The target is a bacterial type II toxin-antitoxin system mRNA interferase toxin of the RelE/StbE family.

Target sequence: MKAYEIQLSTRAKKQLKKLNPQIRDNIIPEIQKLATERFPNQFKHLTKHITADYRLRIGDYRVLYDVYDEDKVVLILVVGHRRDVYR

Starting nanobody, numbered sequentially along the chain: EVQLVESGGGLVQPGGSLRLSCAASGVTSEYYLMGWFRQAPGKGREFVATHNLLFEGGRTNYADSVKGRFTISRDNAGNSVYLQMNSLRAEDTAVYYCLFSRSLTITPSSQYAYWGQGTQVTVSS

Predicted complex (target, then binder):
Amino acid sequence: MKAYEIQLSTRAKKQLKKLNPQIRDNIIPEIQKLATERFPNQFKHLTKHITADYRLRIGDYRVLYDVYDEDKVVLILVVGHRRDVYR
Amino acid sequence: EVQLVESGGGLVQPGGSLRLSCAASGVTSEYYLMGWFRQAPGKGREFVATHNLLFEGGRTNYADSVKGRFTISRDNAGNSVYLQMNSLRAEDTAVYYCLFSRSLTITPSSQYAYWGQGTQVTVSS
């Protein structure tokens, strides 16, 4: 069983801290699940976006991330509401 | 440079208690995940407890084998983390390592966490 390290970019950490605490506490466990399942049912491969390779949907919120298989790292790049996340 | 110094280990009888301390220097607010792993002779490092500051009010998590007996806590002002170990058993005998990390998850061999050198806990009659 391979577990990946979940790292937060500086931007993603700031975005998480700015979220309503209830929403943040619901989002963090879903991000943590990426350590053992990089492509859960709520993911999408983002082929046209320059910000990130993948997206995880959590209700109205989105988590944009990259996967580095060689390093066994998932890098969380952006976290935010769906209307704000692609800017 | 980040340095972690564990203390509080020792020899204790079954049913006894110990309190481990981990004093960190050089850490910043970016190190929001802290915790304890342990390694018994001939075994790999196993998870014991974490405290995650990204959750509102902080969130603790424990291995099933220690729930109800061990309590992780921290000193907000001093960058110290503690492990209160009660009702100790022979199977708790191990070297205990503290860690501080900028990662949201940690593996037993994480290159993205700082680890202490360990403190020995021995539970024996």

All structures and effects described here were computed, and none was confirmed by experiment.

The first candidate carried S103D in the nanobody's CDR3, and its predicted effect was negative. The mutation replaced a small hydroxyl side chain with a carboxylate. Neither the starting design nor the candidate could be placed reliably on the target, so no contact explained the loss. The starting design remained the baseline.

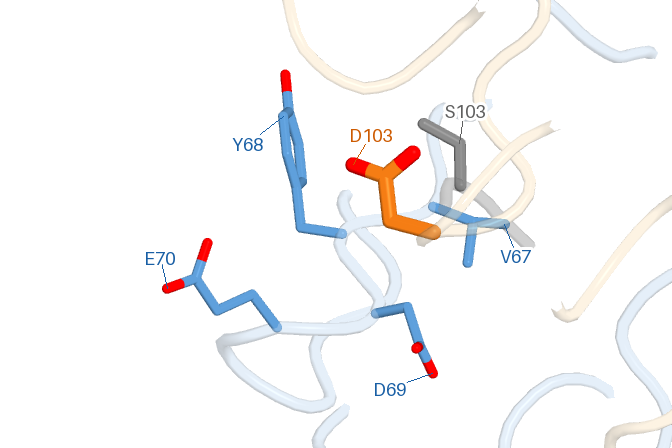
S103D near target Val67, Tyr68, Asp69 and Glu70, with the old binder laid onto the new pose (old side chain gray, new one orange, target residues blue). Throughout, dashed lines are the polar contacts of just the one model drawn; some don't hold up in repeat predictions, and the text doesn't count them.

The double mutation F55V/S103N was predicted to weaken binding. It shrank an aromatic residue in CDR2 and put an amide in CDR3. The binding geometry remained uncertain, and the two effects could not be separated.

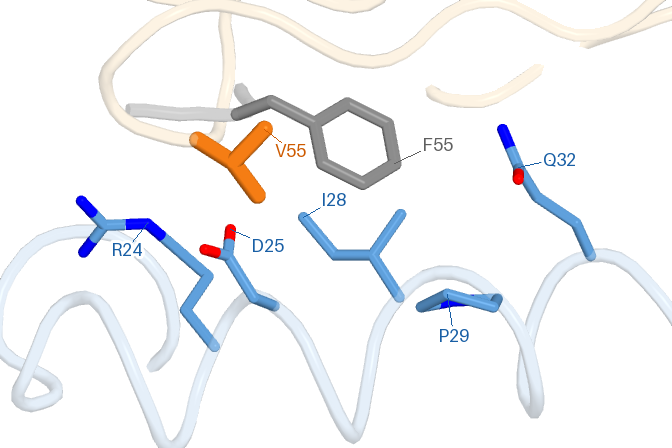
F55V beside target Arg24, Asp25, Ile28, Pro29 and Gln32.

With T105D, predicted binding was reduced. This CDR3 mutation exchanged a branched, neutral side chain for a charged one, again without yielding a dependable model of the complex.

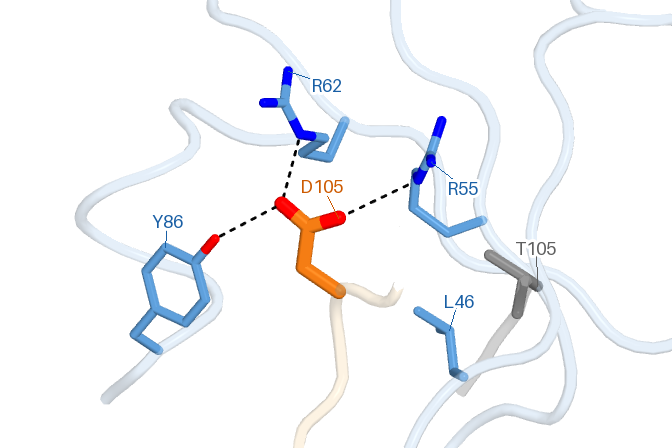
T105D near target Leu46, Arg55, Arg62 and Tyr86, with the old binder laid onto the new pose.

S29Y/S103H made the modelled interaction weaker. Two serines, in CDR1 and CDR3, became bulky rings, but there were no trustworthy contacts from which to judge either mutation.

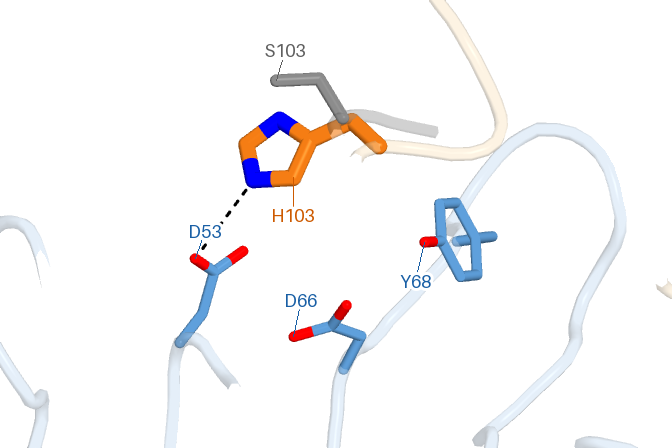
S103H near target Asp53, Asp66 and Tyr68, with the old binder laid onto the new pose.

Combining two CDR3 mutations in S103H/L104P was predicted to impair binding. Proline restricts a loop and removes a backbone hydrogen bond donor, although the uncertain placement left it unknown whether either mattered.

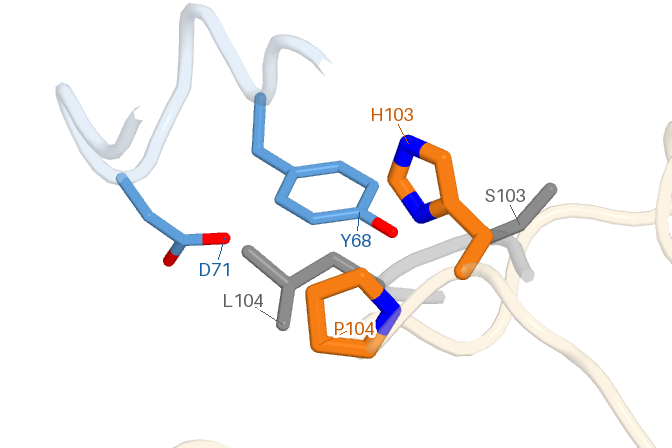
S103H/L104P near target Tyr68 and Asp71, with the old binder laid onto the new pose.

The predicted effect of S103K was negative. A positive charge at this position thus failed to help, as a negative one had, and the structures offered no reason.

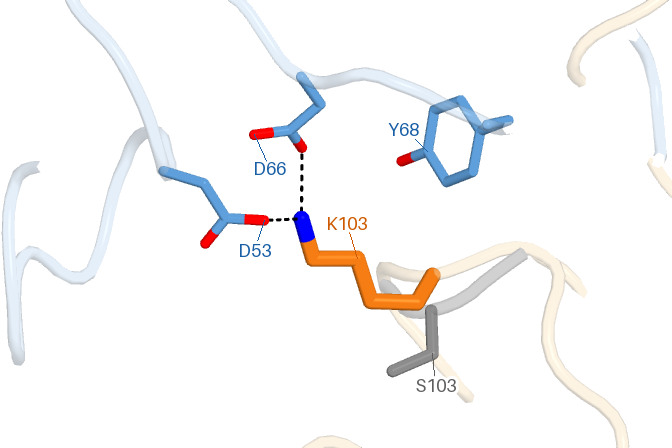
S103K near target Asp53, Asp66 and Tyr68, with the old binder laid onto the new pose.

For N52S/L104V, the modelled interaction got weaker. Both mutations shortened a side chain, one in CDR2 and one in CDR3, and the nanobody still had no well-defined position on the target.

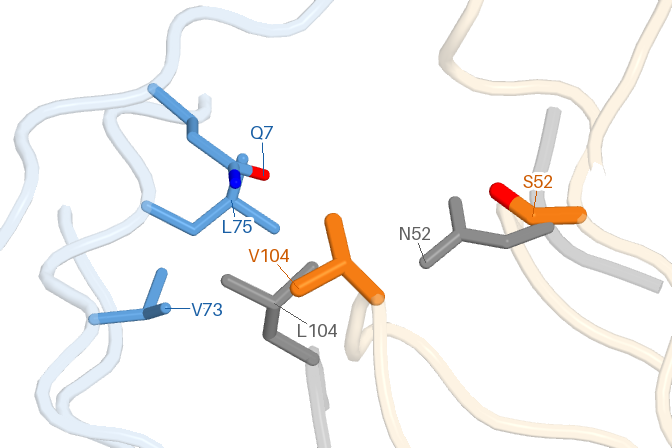
N52S/L104V near target Gln7, Val73 and Leu75, with the old binder laid onto the new pose.

E56V left predicted binding essentially unchanged. Replacing this CDR2 acid with a small hydrophobic residue did not settle the orientation, and the mutation was not retained.

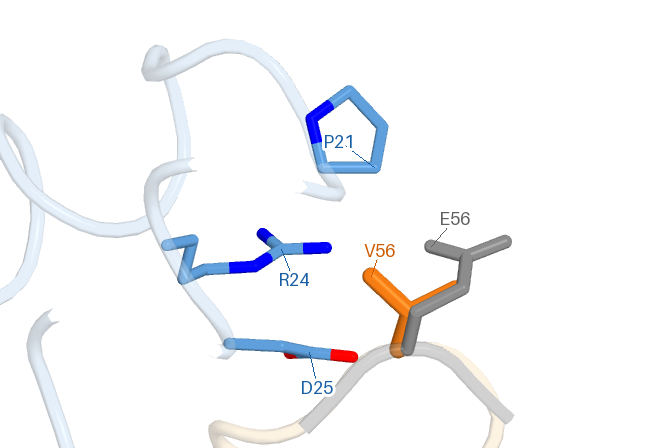
E56V beside target Pro21, Arg24 and Asp25.

I106D was predicted to weaken binding. It turned a hydrophobic CDR3 residue into an acid, with no reliable contacts before or after to account for the result. The baseline was still the starting design.

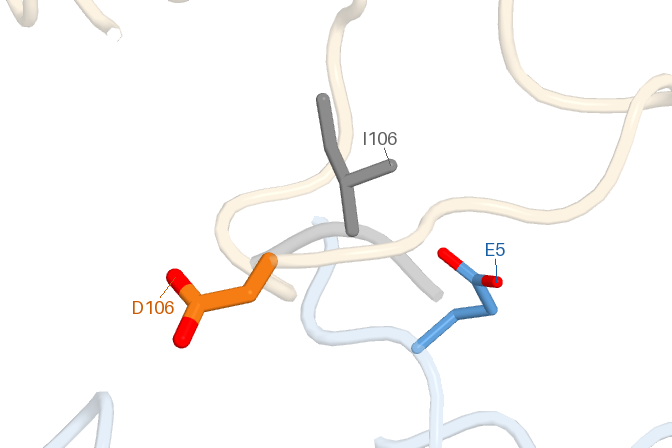
I106D beside target Glu5.

With R102K/Y112T, both in CDR3, predicted binding was improved. The nanobody now adopted a credible pose, in which its Thr112 formed a hydrogen bond to Glu5 on a target strand. Lys102 preserved the positive charge of the arginine but made no consistent contact with the target. The short hydroxyl side chain of threonine may have suited the approach to Glu5 better than a large tyrosine, although neither mutation was tested alone. This candidate became the baseline, with both mutations carried forward.

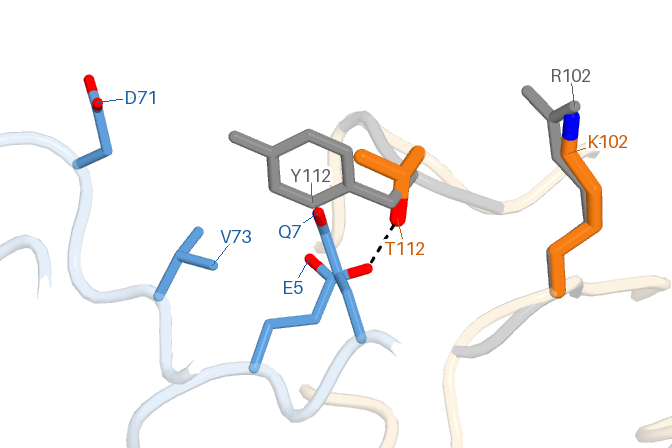
R102K/Y112T with target Glu5, Gln7, Asp71 and Val73.

L54K, in CDR2, was predicted to impair binding severely. In the baseline, the backbone of nanobody Leu54 had formed a hydrogen bond with target Arg24, whereas the candidate could no longer be placed with confidence. Lysine has the same backbone groups, which pointed to the side chain as the cause. A positive charge was plausibly unwelcome in a region containing target Lys13, Lys17 and Arg24. The mutation was discarded.

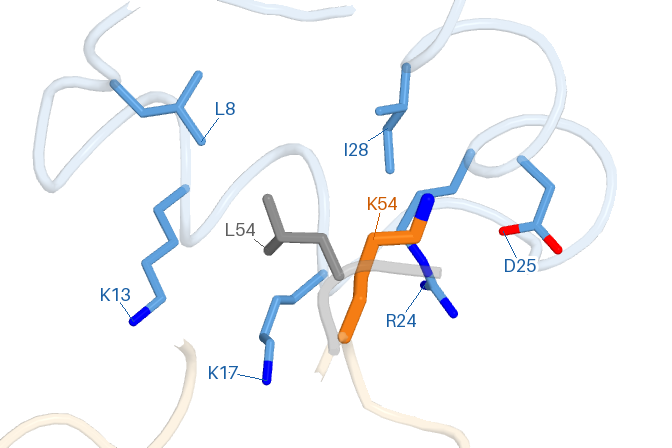
L54K among target Leu8, Lys13, Lys17, Arg24, Asp25 and Ile28, with the variant laid onto the earlier design's pose.

At the neighbouring position, F55S had a strongly negative predicted effect. The ring of nanobody Phe55 had rested against Asp25, Ile28 and Pro29 on a target helix. Serine is too small and polar to cover such a surface, and losing that cover probably explained why the pose became unreliable. Phe55 was kept.

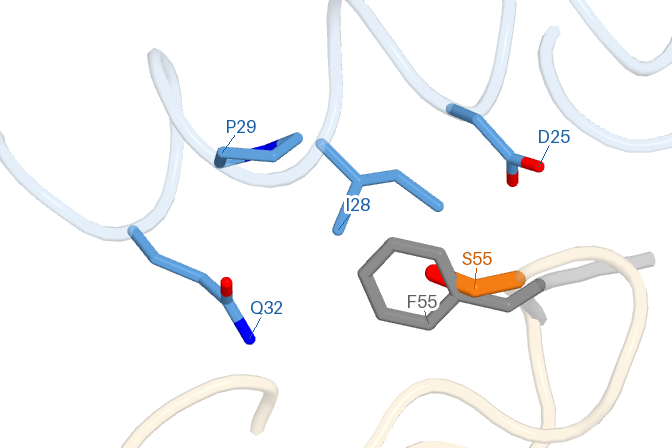
F55S beside target Asp25, Ile28, Pro29 and Gln32.

T105V was predicted to strengthen binding greatly. Nanobody Thr105 had hydrogen bonded to the backbone of target Tyr4 and Ile6 while packing against Ile6, Gln32 and Ala35. Val105 kept the same packing partners and formed a backbone-to-backbone hydrogen bond with Ile6, but lost the bond to Tyr4. Nearby, nanobody Thr107 gained a contact with target Glu5.

Valine has almost the shape of threonine, with a methyl group in place of the hydroxyl. The gain therefore suggested that this site, between the target's strand and helix, preferred a nonpolar side chain and could satisfy its hydrogen bonding through the main chain. That reading also fitted the earlier loss with aspartate. T105V joined the baseline.

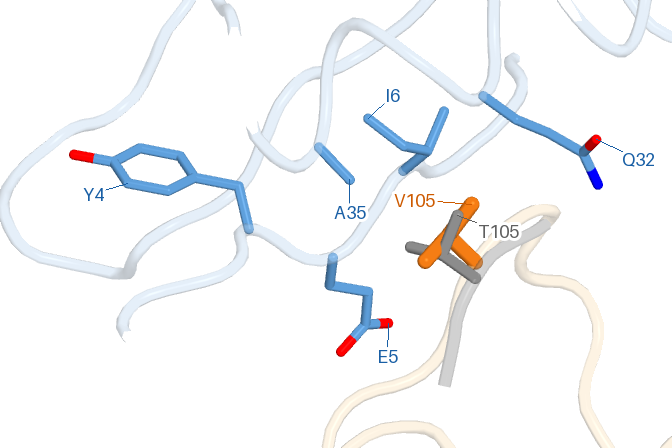
T105V with target Tyr4, Glu5, Ile6, Gln32 and Ala35.

The modelled interaction became much weaker with F55Y/S110A. In the baseline, nanobody Phe55 had touched target Ile28, and Ser110 in CDR3 had hydrogen bonded to target Glu5. The candidate added a hydroxyl to the hydrophobic contact and removed one from the polar contact, and it had no dependable pose. Either mutation could have been responsible, and neither was retained.

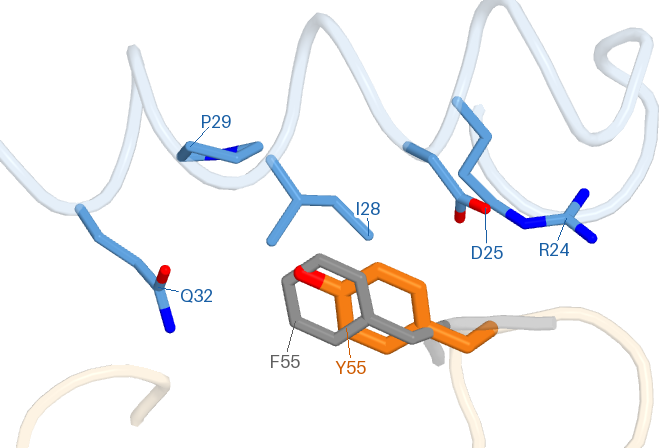
F55Y beside target Arg24, Asp25, Ile28, Pro29 and Gln32.

L104A/T107S sharply reduced predicted binding. Nanobody Leu104 had paired its backbone with target Ile6 and packed against Ile6, Leu8 and Gln32, while Thr107 had lain against target Tyr4 and Glu5. After both side chains were trimmed, the placement became uncertain. Alanine could in principle have kept the backbone bond, so lost packing was the likelier cause, though the share of each mutation was unknown. The baseline stood.

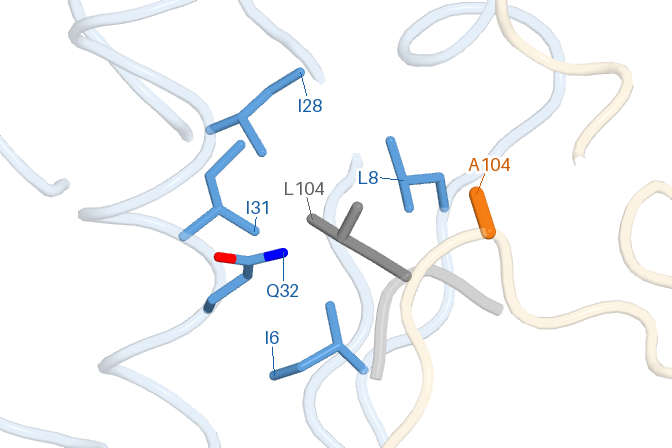
L104A with target Ile6, Leu8, Ile28, Ile31 and Gln32.

For L54Q/F55R, the predicted effect was strongly negative. Nanobody Leu54 had packed against target Lys13 and Lys17, whose long hydrocarbon stems can support a leucine, and Phe55 against Ile28. Making both CDR2 residues polar, one of them positively charged, left no convincing complex. The pair was rejected, and its result agreed with the single mutations in suggesting that this loop needed hydrophobic side chains.

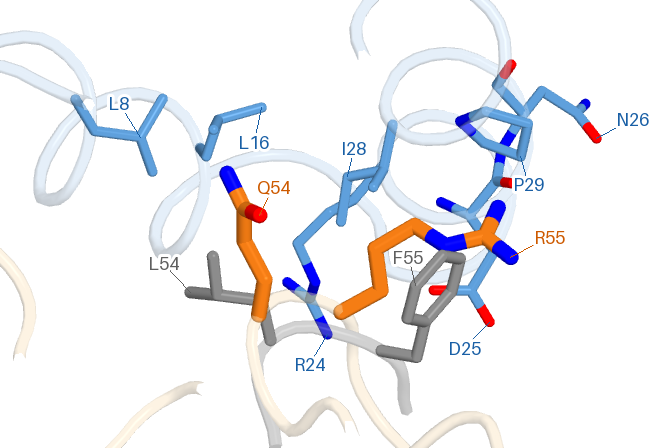
L54Q/F55R near target Leu8, Leu16, Arg24, Asp25, Ile28 and Pro29, with the variant laid onto the earlier design's pose.

F55E was predicted to weaken binding drastically. It replaced the ring that had contacted target Ile28 with a carboxylate, and the defined pose disappeared. Repulsion from target Asp25 may have contributed, but neutral serine had also produced a large loss. Removal of the broad nonpolar surface of phenylalanine was the simpler common explanation, and the baseline kept Phe55.

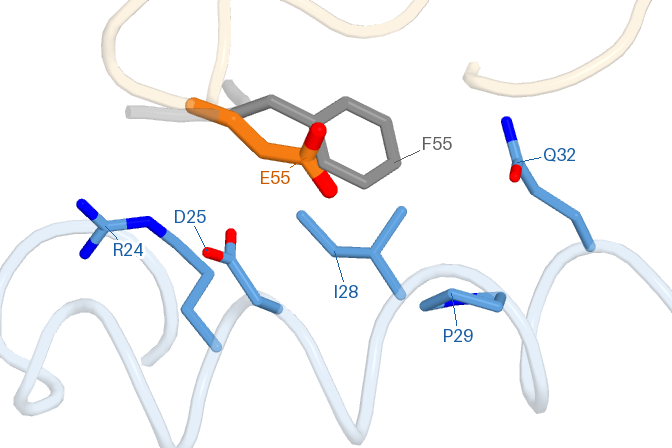
F55E beside target Arg24, Asp25, Ile28, Pro29 and Gln32.

Y32N, in CDR1, was predicted to improve binding. Nanobody Tyr32 had only grazed target Leu8 and Lys13, whereas Asn32 formed a hydrogen bond to Lys13. The backbones of nanobody Glu30 and Lys102 also gained hydrogen bonds to that lysine. The compact amide appeared to supply an acceptor while leaving room for the lysine to reach two further partners. This candidate became the baseline.

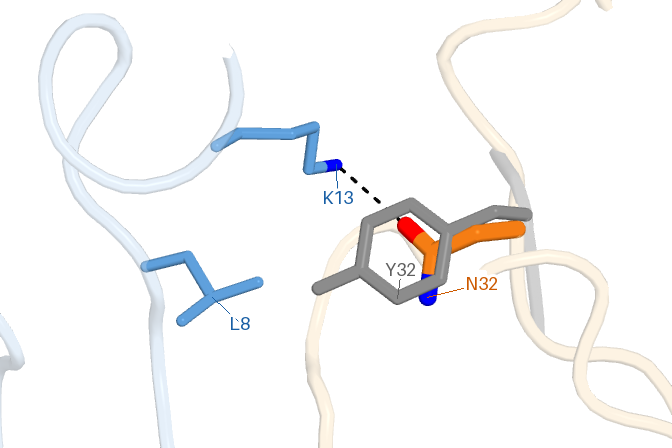
Y32N with target Leu8 and Lys13.

The best design overall therefore carried Y32N/R102K/T105V/Y112T. Its predicted binding was greatly improved over that of the starting nanobody, although the modelled interface was only moderately certain.

Final sequence: EVQLVESGGGLVQPGGSLRLSCAASGVTSEYNLMGWFRQAPGKGREFVATHNLLFEGGRTNYADSVKGRFTISRDNAGNSVYLQMNSLRAEDTAVYYCLFSKSLVITPSSQTAYWGQGTQVTVSS

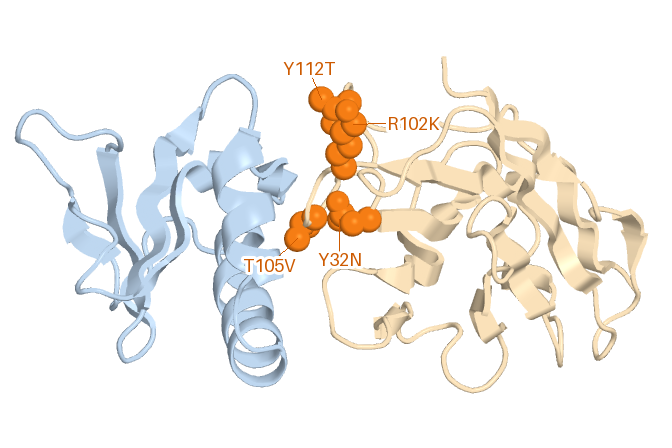
The final complex, with the target in pale blue, the nanobody in pale orange and the side chains that differ from the start as orange spheres.

Taken together, the predictions favored a binder that joined the target's Glu5 to Leu8 strand and covered the adjacent helical surface. At the centre, nanobody Leu104 and Val105 both formed backbone hydrogen bonds with target Ile6. Leu104 also packed against Ile6, Leu8, Ile28, Ile31 and Gln32, and Val105 against Ile6, Gln32 and Ala35. The clearest preference here was for a nonpolar, branched residue at 105. A full-sized hydrophobic residue at 104 seemed desirable too, although that position was only ever mutated together with another.

In CDR2, the predictions favored keeping Leu54 against target Lys17 and Phe55 across Asp25, Ile28, Pro29 and Gln32. Nanobody Glu56 added a salt bridge to target Arg24, but its importance was unsettled, since it had been mutated only before a credible pose emerged.

Around this core, the models favored small polar side chains facing the target's charges: Ser103, Ser110 and Thr112 hydrogen bonded to Glu5, with Thr107 packed alongside, and Asn32 hydrogen bonded to Lys13. The changes to avoid, according to the predictions, were a positive charge at 54, a small polar or acidic residue at 55, a charge at 103, an acid at 105 or 106, and trimming the side chains at 104 and 107 together.